# A nanobody against a DinB-like domain-containing protein

The target, a DinB-like domain-containing protein: MTDSPKETPAEAVVAMVDHVLDLAATWTAWDGKPAHVDDRVYTPHKAIRRVADHLVDHLAELEARLVGEEPQPDRWHASASTTEADLAPFTREDLDEARSRLTRLARIWANRLGALTEEQLDDSPGDGWTFRELATHLKGSTYYADAVGRQA

The starting nanobody (both chains numbered sequentially): QVQLQESGGGLVQAGGSLRLSCTASGRTFSLGAMGWFRQAPGKDREFVAAISRKGGSTDNAGSVKGRFTISRDNAKNTVYLQMNSLKPEDTAVYYCAADGDYNGRSSEDYFYWGQGTQVTVSS

Modelled complex:
Amino acid sequence: MTDSPKETPAEAVVAMVDHVLDLAATWTAWDGKPAHVDDRVYTPHKAIRRVADHLVDHLAELEARLVGEEPQPDRWHASASTTEADLAPFTREDLDEARSRLTRLARIWANRLGALTEEQLDDSPGDGWTFRELATHLKGSTYYADAVGRQA
Amino acid sequence: QVQLQESGGGLVQAGGSLRLSCTASGRTFSLGAMGWFRQAPGKDREFVAAISRKGGSTDNAGSVKGRFTISRDNAKNTVYLQMNSLKPEDTAVYYCAADGDYNGRSSEDYFYWGQGTQVTVSS
Repeated sequence: MTDSPKETPAEAVVAMVDHVLDLAATWTAWDGKPAHVDDRVYTPHKAIRRVADHLVDHLAELEARLVGEEPQPDRWHASASTTEADLAPFTREDLDEARSRLTRLARIWANRLGALTEEQLDDSPGDGWTFRELATHLKGSTYYADAVGRQA
Repeated sequence: QVQLQESGGGLVQAGGSLRLSCTASGRTFSLGAMGWFRQAPGKDREFVAAISRKGGSTDNAGSVKGRFTISRDNAKNTVYLQMNSLKPEDTAVYYCAADGDYNGRSSEDYFYWGQGTQVTVSS
């Protein structure tokens, strides 16, 4: 029985952002038609916004826990709803902004996760995620970009 | 990759009971909050019930309150929906959802979804 090298929590978040931006590079060719996944609607702008919101909201959770504060509940209702701004064309300027924002968020996450001990990564917060589990959950954010998919 | 597989659906008489199960594979850690949604022909998908990561909190749609009970067995990566006192209007495809930050009512609160299992309640 053999094991593959295990992806670290920091690597998981960076890989998620790399995947999202690889797809986003094709979204200047998007035809303007929202993608429908069952009852959900996705666009290039919405996908970027949902990924960024996830990174920001969980970063707030992480920072609160590290200083012993109770994290605010995740009540990001606007994040789930498709907005008029989400329907706009995806321009090269939008791509440049997405690259800048998501790359910097990924670096913050990698630095914070990389500074934690194994004990800190696995400390259970009751019904919430351990930080190790949170990194894996964040990797699931590729879902939003995959819903839009490659456009070129 | 997380894969969800529902089971336990079928045909049942009004007033009867069914127990749905949904088992996750492809990961070895907690799947966060989990939930059940349903969709009848020609209708939008609607929230049925949700349960927090460790089961400390549950939420049920008003239309099923008192009749349906959501529970989970984290050792088996499985969520259950016990459906009692079934009515014809409960007829739908039932979908399992997982990896929620909390046991929310929106389909957008969950990353992963099963293929669905048909529940048909005859009068």

Every structure and every effect on binding described here is predicted by computation, and none has been measured.

## CDR1 and the far end of CDR3

The first candidate is R27H+L31I+E108L. In CDR1, R27 rests on target T136 and L31 grazes target W129. In CDR3, E108 forms salt bridges with target K46 and R50 and lies against R40, Y42 and A80. The set is expected to hurt badly, so the starting sequence remains the working design. No reliable pose emerges. A leucine with no charge to offer that basic patch is the likeliest cause, though the swaps cannot be separated.

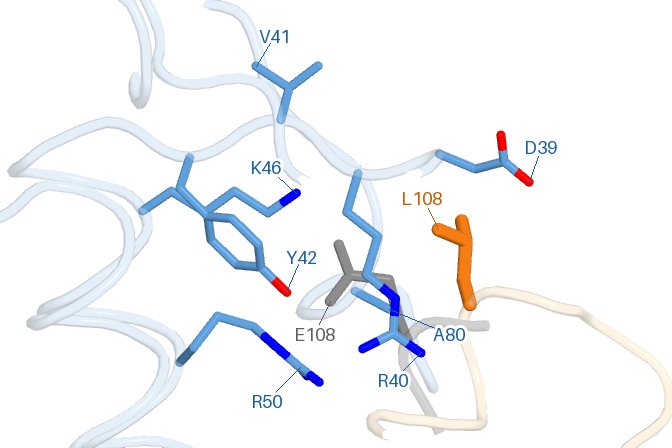
E108L near target R40, Y42, K46 and R50, with the old side chain gray, the new one orange and target residues blue. Here and below, any dashes link polar atoms that lie close in one sampled model; some don't hold up in repeat predictions, and the text doesn't count them.

Y112S shrinks a CDR3 tyrosine that only brushes target G140. It is predicted to impair binding and is dropped. The model finds no dependable placement, which so faint a contact does not explain. Perhaps the ring supports the loop itself.

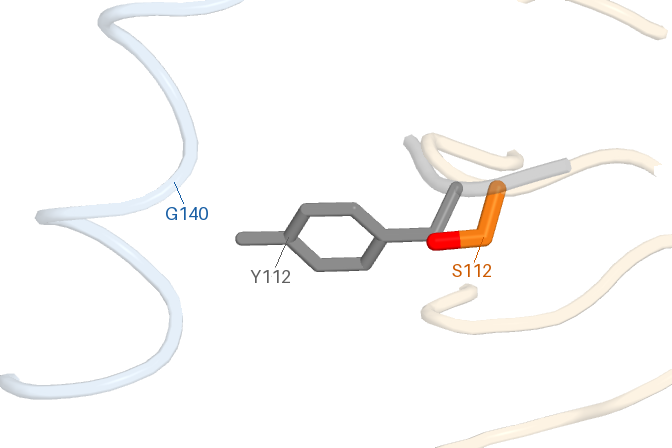
Y112S beside target G140.

Next door, F111T replaces a ring nestled among target H54, H137, G140, S141 and Y144. This is a predicted loss, leaving no convincing complex. Glycine and serine leave room on a helix surface, and threonine is probably too short to fill it.

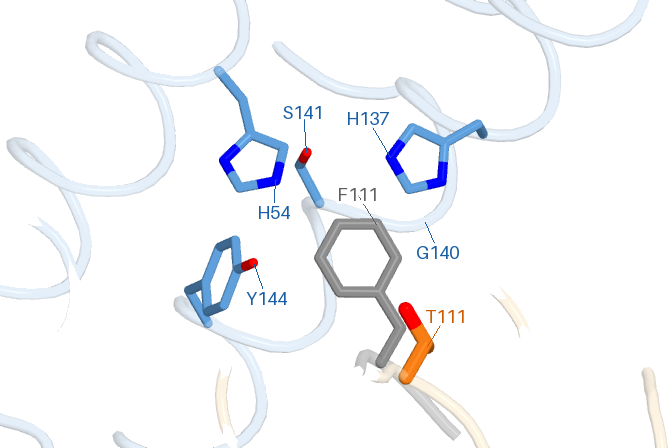
F111T among target H54, H137, G140, S141 and Y144.

## Around the target's histidines and W129

G32L+D101I+S106A changes two marginal positions, with G32 skimming target W129 and S106 skimming target A80. It also removes D101, which hydrogen bonds to target H54, H58 and H137. The predicted loss is large, and the pose becomes uncertain. Isoleucine cannot hydrogen bond to histidines, and leucine may not fit where glycine sat. Either could be responsible.

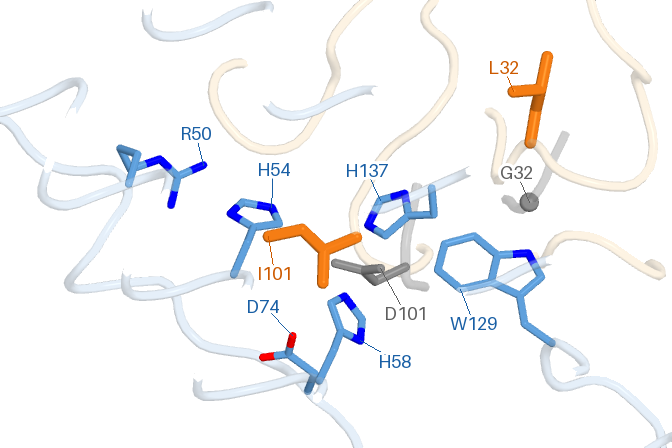
D101I and G32L with target H54, H58, W129 and H137.

G100I adds a branched side chain to a CDR3 position in light contact with target W129. On its own, it is predicted to be severely damaging, with no trustworthy pose. The loop may need a backbone shape that glycine adopts easily, or there may simply be no room.

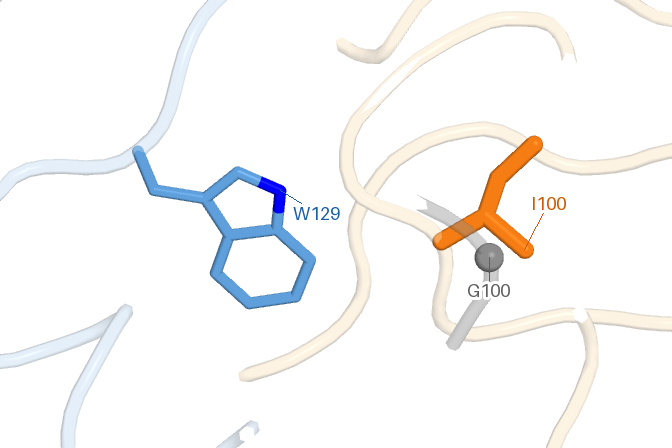
G100I beside target W129.

S30I+K54N+D99L touches all three CDRs. S30 sits at the fringe of target W129 and E133, K54 hydrogen bonds along the target loop at S124, G126 and D127, and D99 hydrogen bonds to target H137. Together the swaps are expected to hurt a great deal. The nanobody has no settled position, plausibly because polar contacts are disturbed in separate places at once.

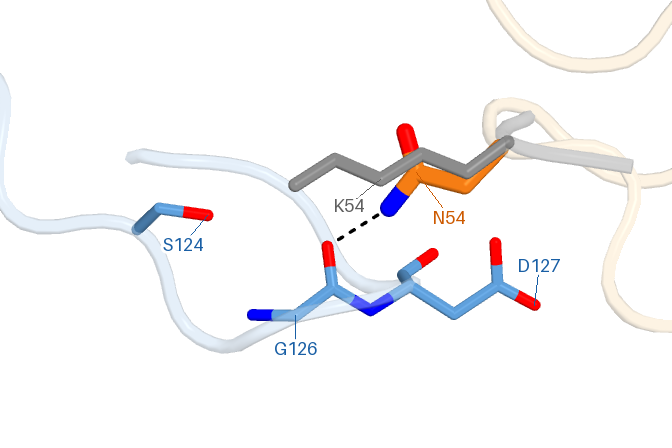
K54N against target S124, G126 and D127.

D101E keeps the acid facing target H54, H58 and H137 but lengthens it by one carbon. Even this is predicted to impair binding, and no clear pose is found. Charge alone is apparently not enough, and the longer side chain may fit poorly.

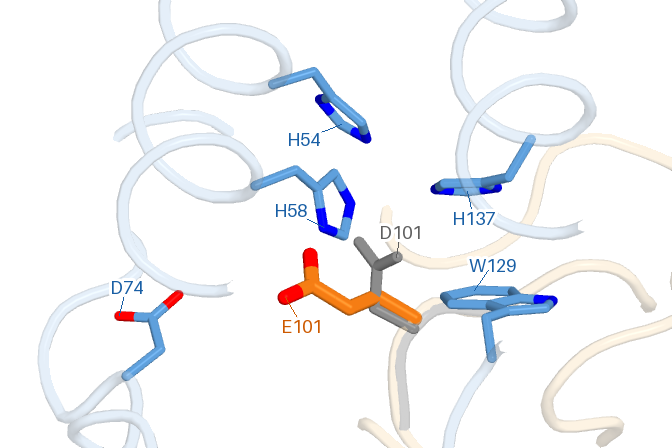
D101E with target H54, H58, D74, W129 and H137.

D101N asks the complementary question at the same histidines, keeping the size and removing the charge. It too is a predicted loss without a reliable pose. An amide trades an accepting oxygen for a donor group, so the pair of results suggests that both aspartate's length and its carboxylate matter in this design.

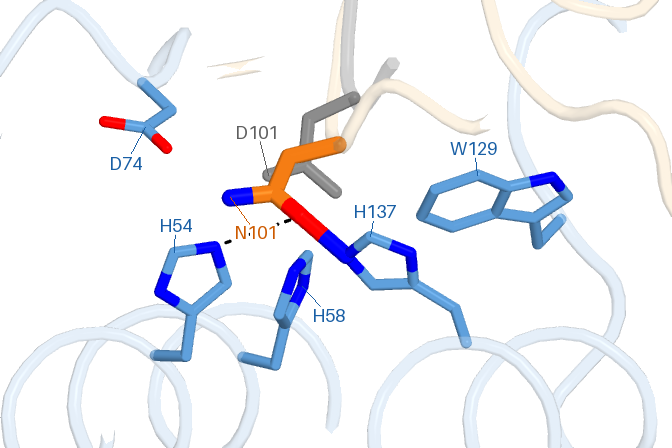
D101N with target H54, H58, D74, W129 and H137.

## CDR3 against the target's helices

E108R+F111Y+Y112E reverses the charge paired with target K46 and R50, adds a hydroxyl to the ring near target H54 and Y144, and puts an acid in place of the tyrosine by target G140. The combination is predicted to be very damaging and yields no credible complex. Repulsion between arginine and the basic patch is an obvious suspect, but losing Y112 was already unfavorable alone.

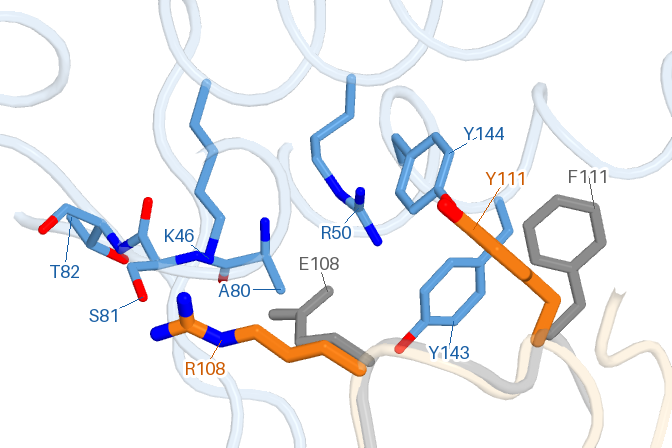
E108R and F111Y, overlaid on the earlier design's pose, near target K46, R50, Y143 and Y144.

F111H puts a smaller, polar ring into the hollow lined by target H54, H137, G140, S141 and Y144. It is predicted to be tolerated, with no real change, and the working design keeps phenylalanine. The histidine covers less surface, resting on target G140 and Y144, but adds a hydrogen bond to Y144. Set beside threonine, it suggests that a flat ring is what counts here.

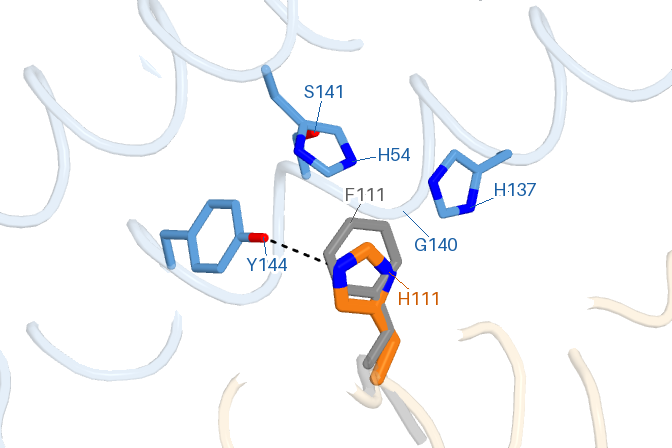
F111H among target H54, H137, G140, S141 and Y144.

## CDR2 and the target's G126–W129 loop

R53I removes a CDR2 arginine that hydrogen bonds to the backbone of target G126 and G128 and forms a salt bridge with target E133. The swap is predicted to improve binding, and this candidate becomes the working design.

Isoleucine lies against target G128 and W129. The neighboring binder K54 lets go of target G126, bonds to the G128 backbone and takes over the E133 salt bridge, while binder G56 gains a backbone hydrogen bond to target D127. The likely benefit is a nonpolar contact with the tryptophan, obtained while a neighbor covers much of the arginine's polar role.

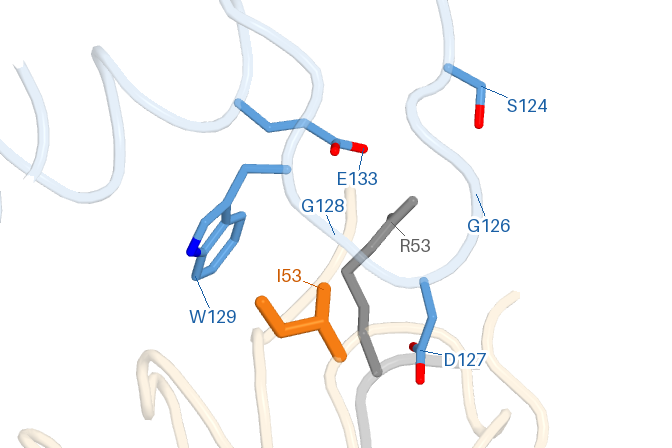
R53I with target G126, D127, G128, W129 and E133.

## The basic patch and the CDR2 contacts

G104A+E108D+D109E alters two CDR3 residues with no lasting target contact, along with E108, which now pairs with target K46 and hydrogen bonds to Y42. The expected effect is neutral, so the set is not carried forward. D108 keeps the bond to target Y42 and makes its salt bridge with R50 instead. E109 just reaches target H77, A104 stays out of contact, and binder F111 picks up target Y143. Either acid seems able to find a partner in this patch.

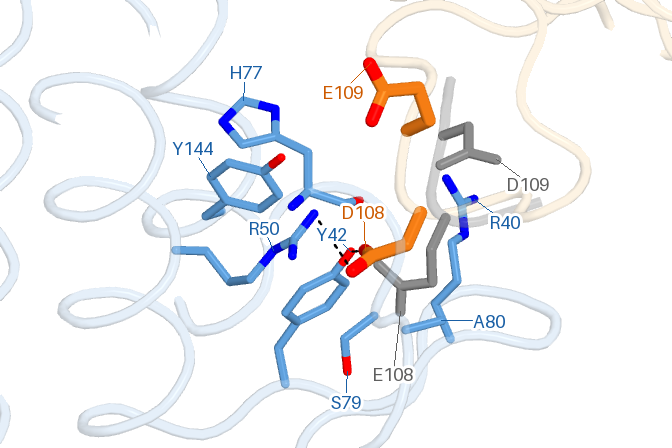
E108D and D109E near target R40, Y42, R50, H77 and A80.

S57D places an acid at a CDR2 position that glances off target D127. It is predicted to be tolerated but brings no gain, and serine stays. The aspartate makes the same faint contact, probably too peripheral for the like charges to matter.

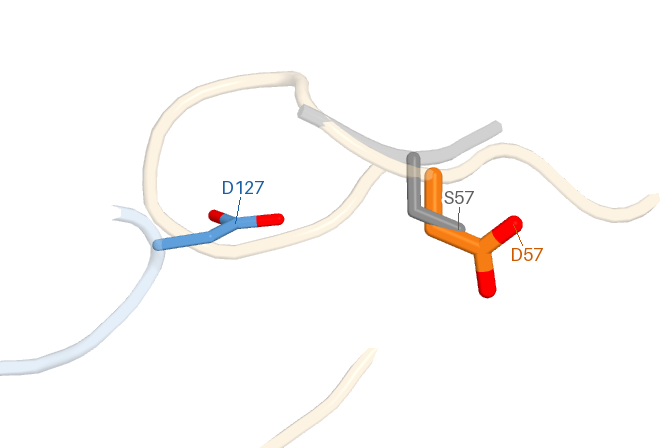
S57D beside target D127.

I53K+D101S+E108D changes the isoleucine on target G128 and W129, the aspartate at the target's histidines, and the glutamate at target K46. The result is a large predicted loss.

K53 claims the salt bridge with target E133, while binder K54 loses both that bridge and its bond to target G128. S101 leaves the histidines and rests on target W129. D108 pairs with target R40 and R50. Since E108D has just appeared in a neutral set, suspicion falls on the other swaps, though neither is isolated.

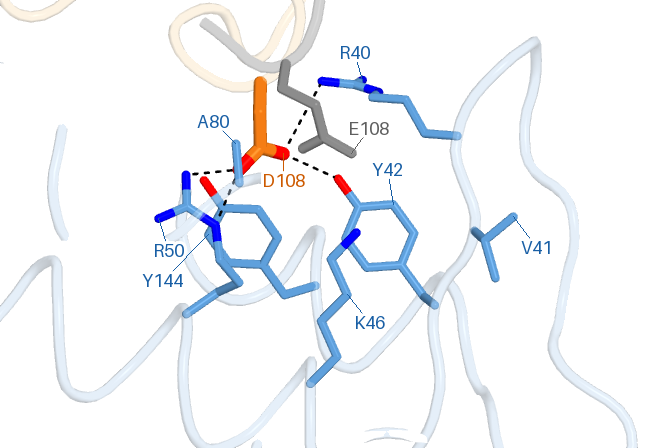
E108D with target R40, Y42, K46, R50, A80 and Y144.

F29W+K54D+G55Y enlarges the ring on target T136, reverses the charge of the lysine that holds target D127, G128 and E133, and adds bulk at a glycine lightly touching D127. It is expected to hurt severely, and no pose can be trusted. Aspartate would face the target's own acids, which likely repel it, and the larger rings may add crowding.

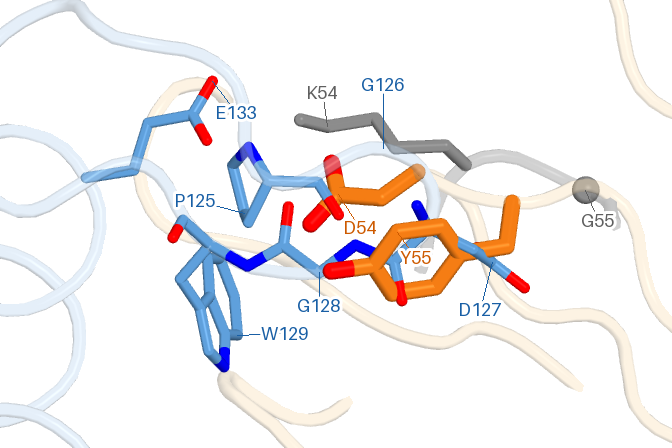
K54D and G55Y, overlaid on the earlier design's pose, by target D127, G128, W129 and E133.

I53R+K54G+D101S restores arginine in place of the isoleucine on target W129, strips away the lysine paired with target E133, and shortens the residue at the target's histidines. This candidate is predicted to impair binding and is set aside.

R53 regains its bonds to target G126, G128 and E133 and also touches W129. G54 keeps only a backbone bond to target D127, and binder G56 loses its own. S101 does hydrogen bond to target H58 and H137 this time. A weaker hold on the target loop, the missing carboxylate, or both could account for the loss.

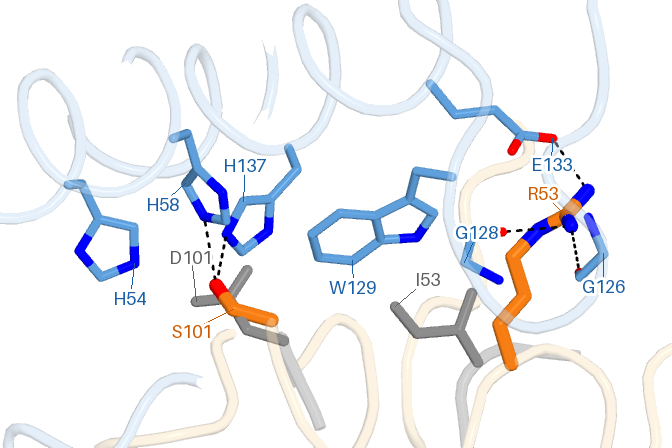
I53R and D101S with target H54, H58, G128, W129, E133 and H137.

## Across the loop and the basic patch

Y102N+G104A+E108D replaces a CDR3 tyrosine now resting on target R75, a glycine with no stable contact, and the glutamate paired with target K46. The predicted gain is large, and all three swaps enter the working design.

N102 hydrogen bonds to the backbone of target D127, so CDR3 joins CDR2 on that loop. D108 pairs with target R50, bonds to Y42 and reaches Y144 through its backbone, and binder D109 now pairs with R50 too. A104 still makes no steady contact. Binder D101 gives up its hydrogen bonds to target H58 and H137, so these are evidently dispensable in the new arrangement.

G104A and E108D were neutral alongside D109E, which makes Y102N the leading explanation. It is never tried alone, however, and keeping D109 may also matter.

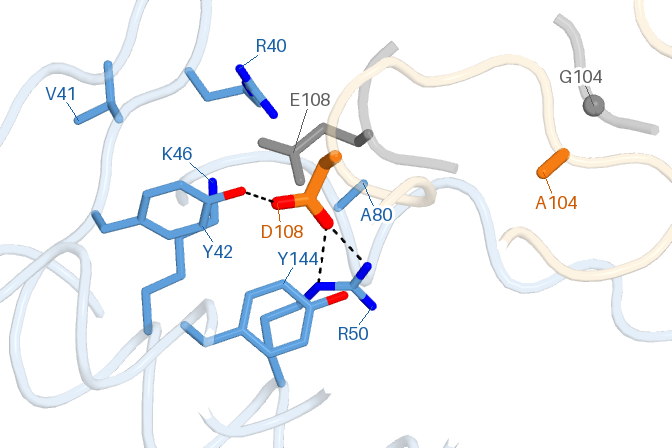
E108D and G104A, shown with target R40, Y42, K46, R50, A80 and Y144.

K54L+G55Y+D108L removes the lysine paired with target E133, the glycine whose backbone now bonds to target D127, and the aspartate paired with target R50. It is predicted to be highly damaging and is discarded. No reliable pose remains, presumably because uncharged side chains forfeit salt bridges in two separate regions, perhaps with crowding from the tyrosine.

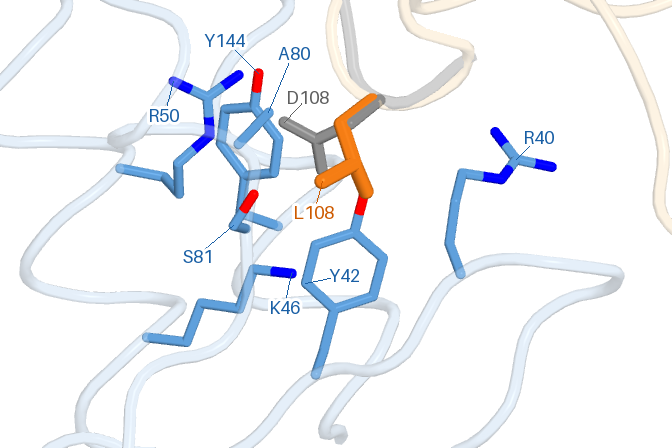
D108L, overlaid on the earlier design's pose, near target R40, Y42, K46 and R50.

## What this target wants

The best design is the starting nanobody with R53I+Y102N+G104A+E108D. It has a confidently modelled interface and is predicted to bind far better than the start.

Its sequence: QVQLQESGGGLVQAGGSLRLSCTASGRTFSLGAMGWFRQAPGKDREFVAAISIKGGSTDNAGSVKGRFTISRDNAKNTVYLQMNSLKPEDTAVYYCAADGDNNARSSDDYFYWGQGTQVTVSS

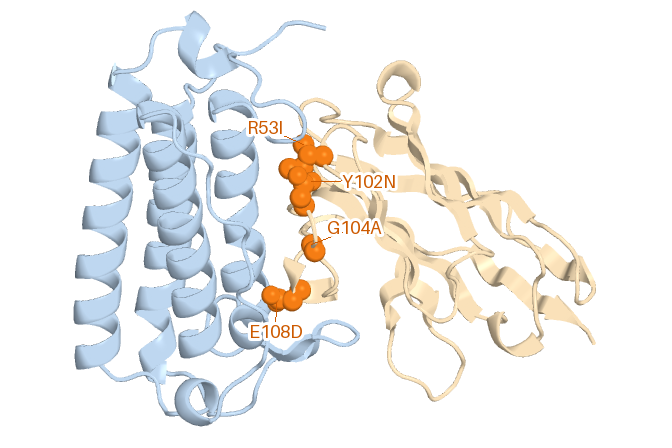
The whole final complex, with the target pale blue, the binder pale orange and the side chains that differ from the start as orange spheres.

At the target's D127–W129 loop, the predictions favor a nonpolar isoleucine at binder position 53, next to a lysine at 54 that reaches target E133. Binder S52, G55, G56 and N102 supply hydrogen bonds to target D127, with the asparagine's benefit inferred from a combined change.

At the basic patch around target R50, they favor an acid at binder 108, supported by D109. On the helix surface around target G140 and Y144, they favor a ring at binder 111, either phenylalanine or histidine. Aspartate remains the best-supported choice at binder 101, although it ends up on target W129 and close to the like charge of D74, so its role is uncertain.

The predictions argue against bulk at binder G100, small side chains at 111 or 112, and glutamate or asparagine at 101. On the evidence of combined swaps only, they also discourage removing the charges at binder 54 and 108 or putting tyrosine at 55. A faint contact is no guarantee that a position is free to change: S57D is predicted to be tolerated, whereas G100I and Y112S are both predicted losses.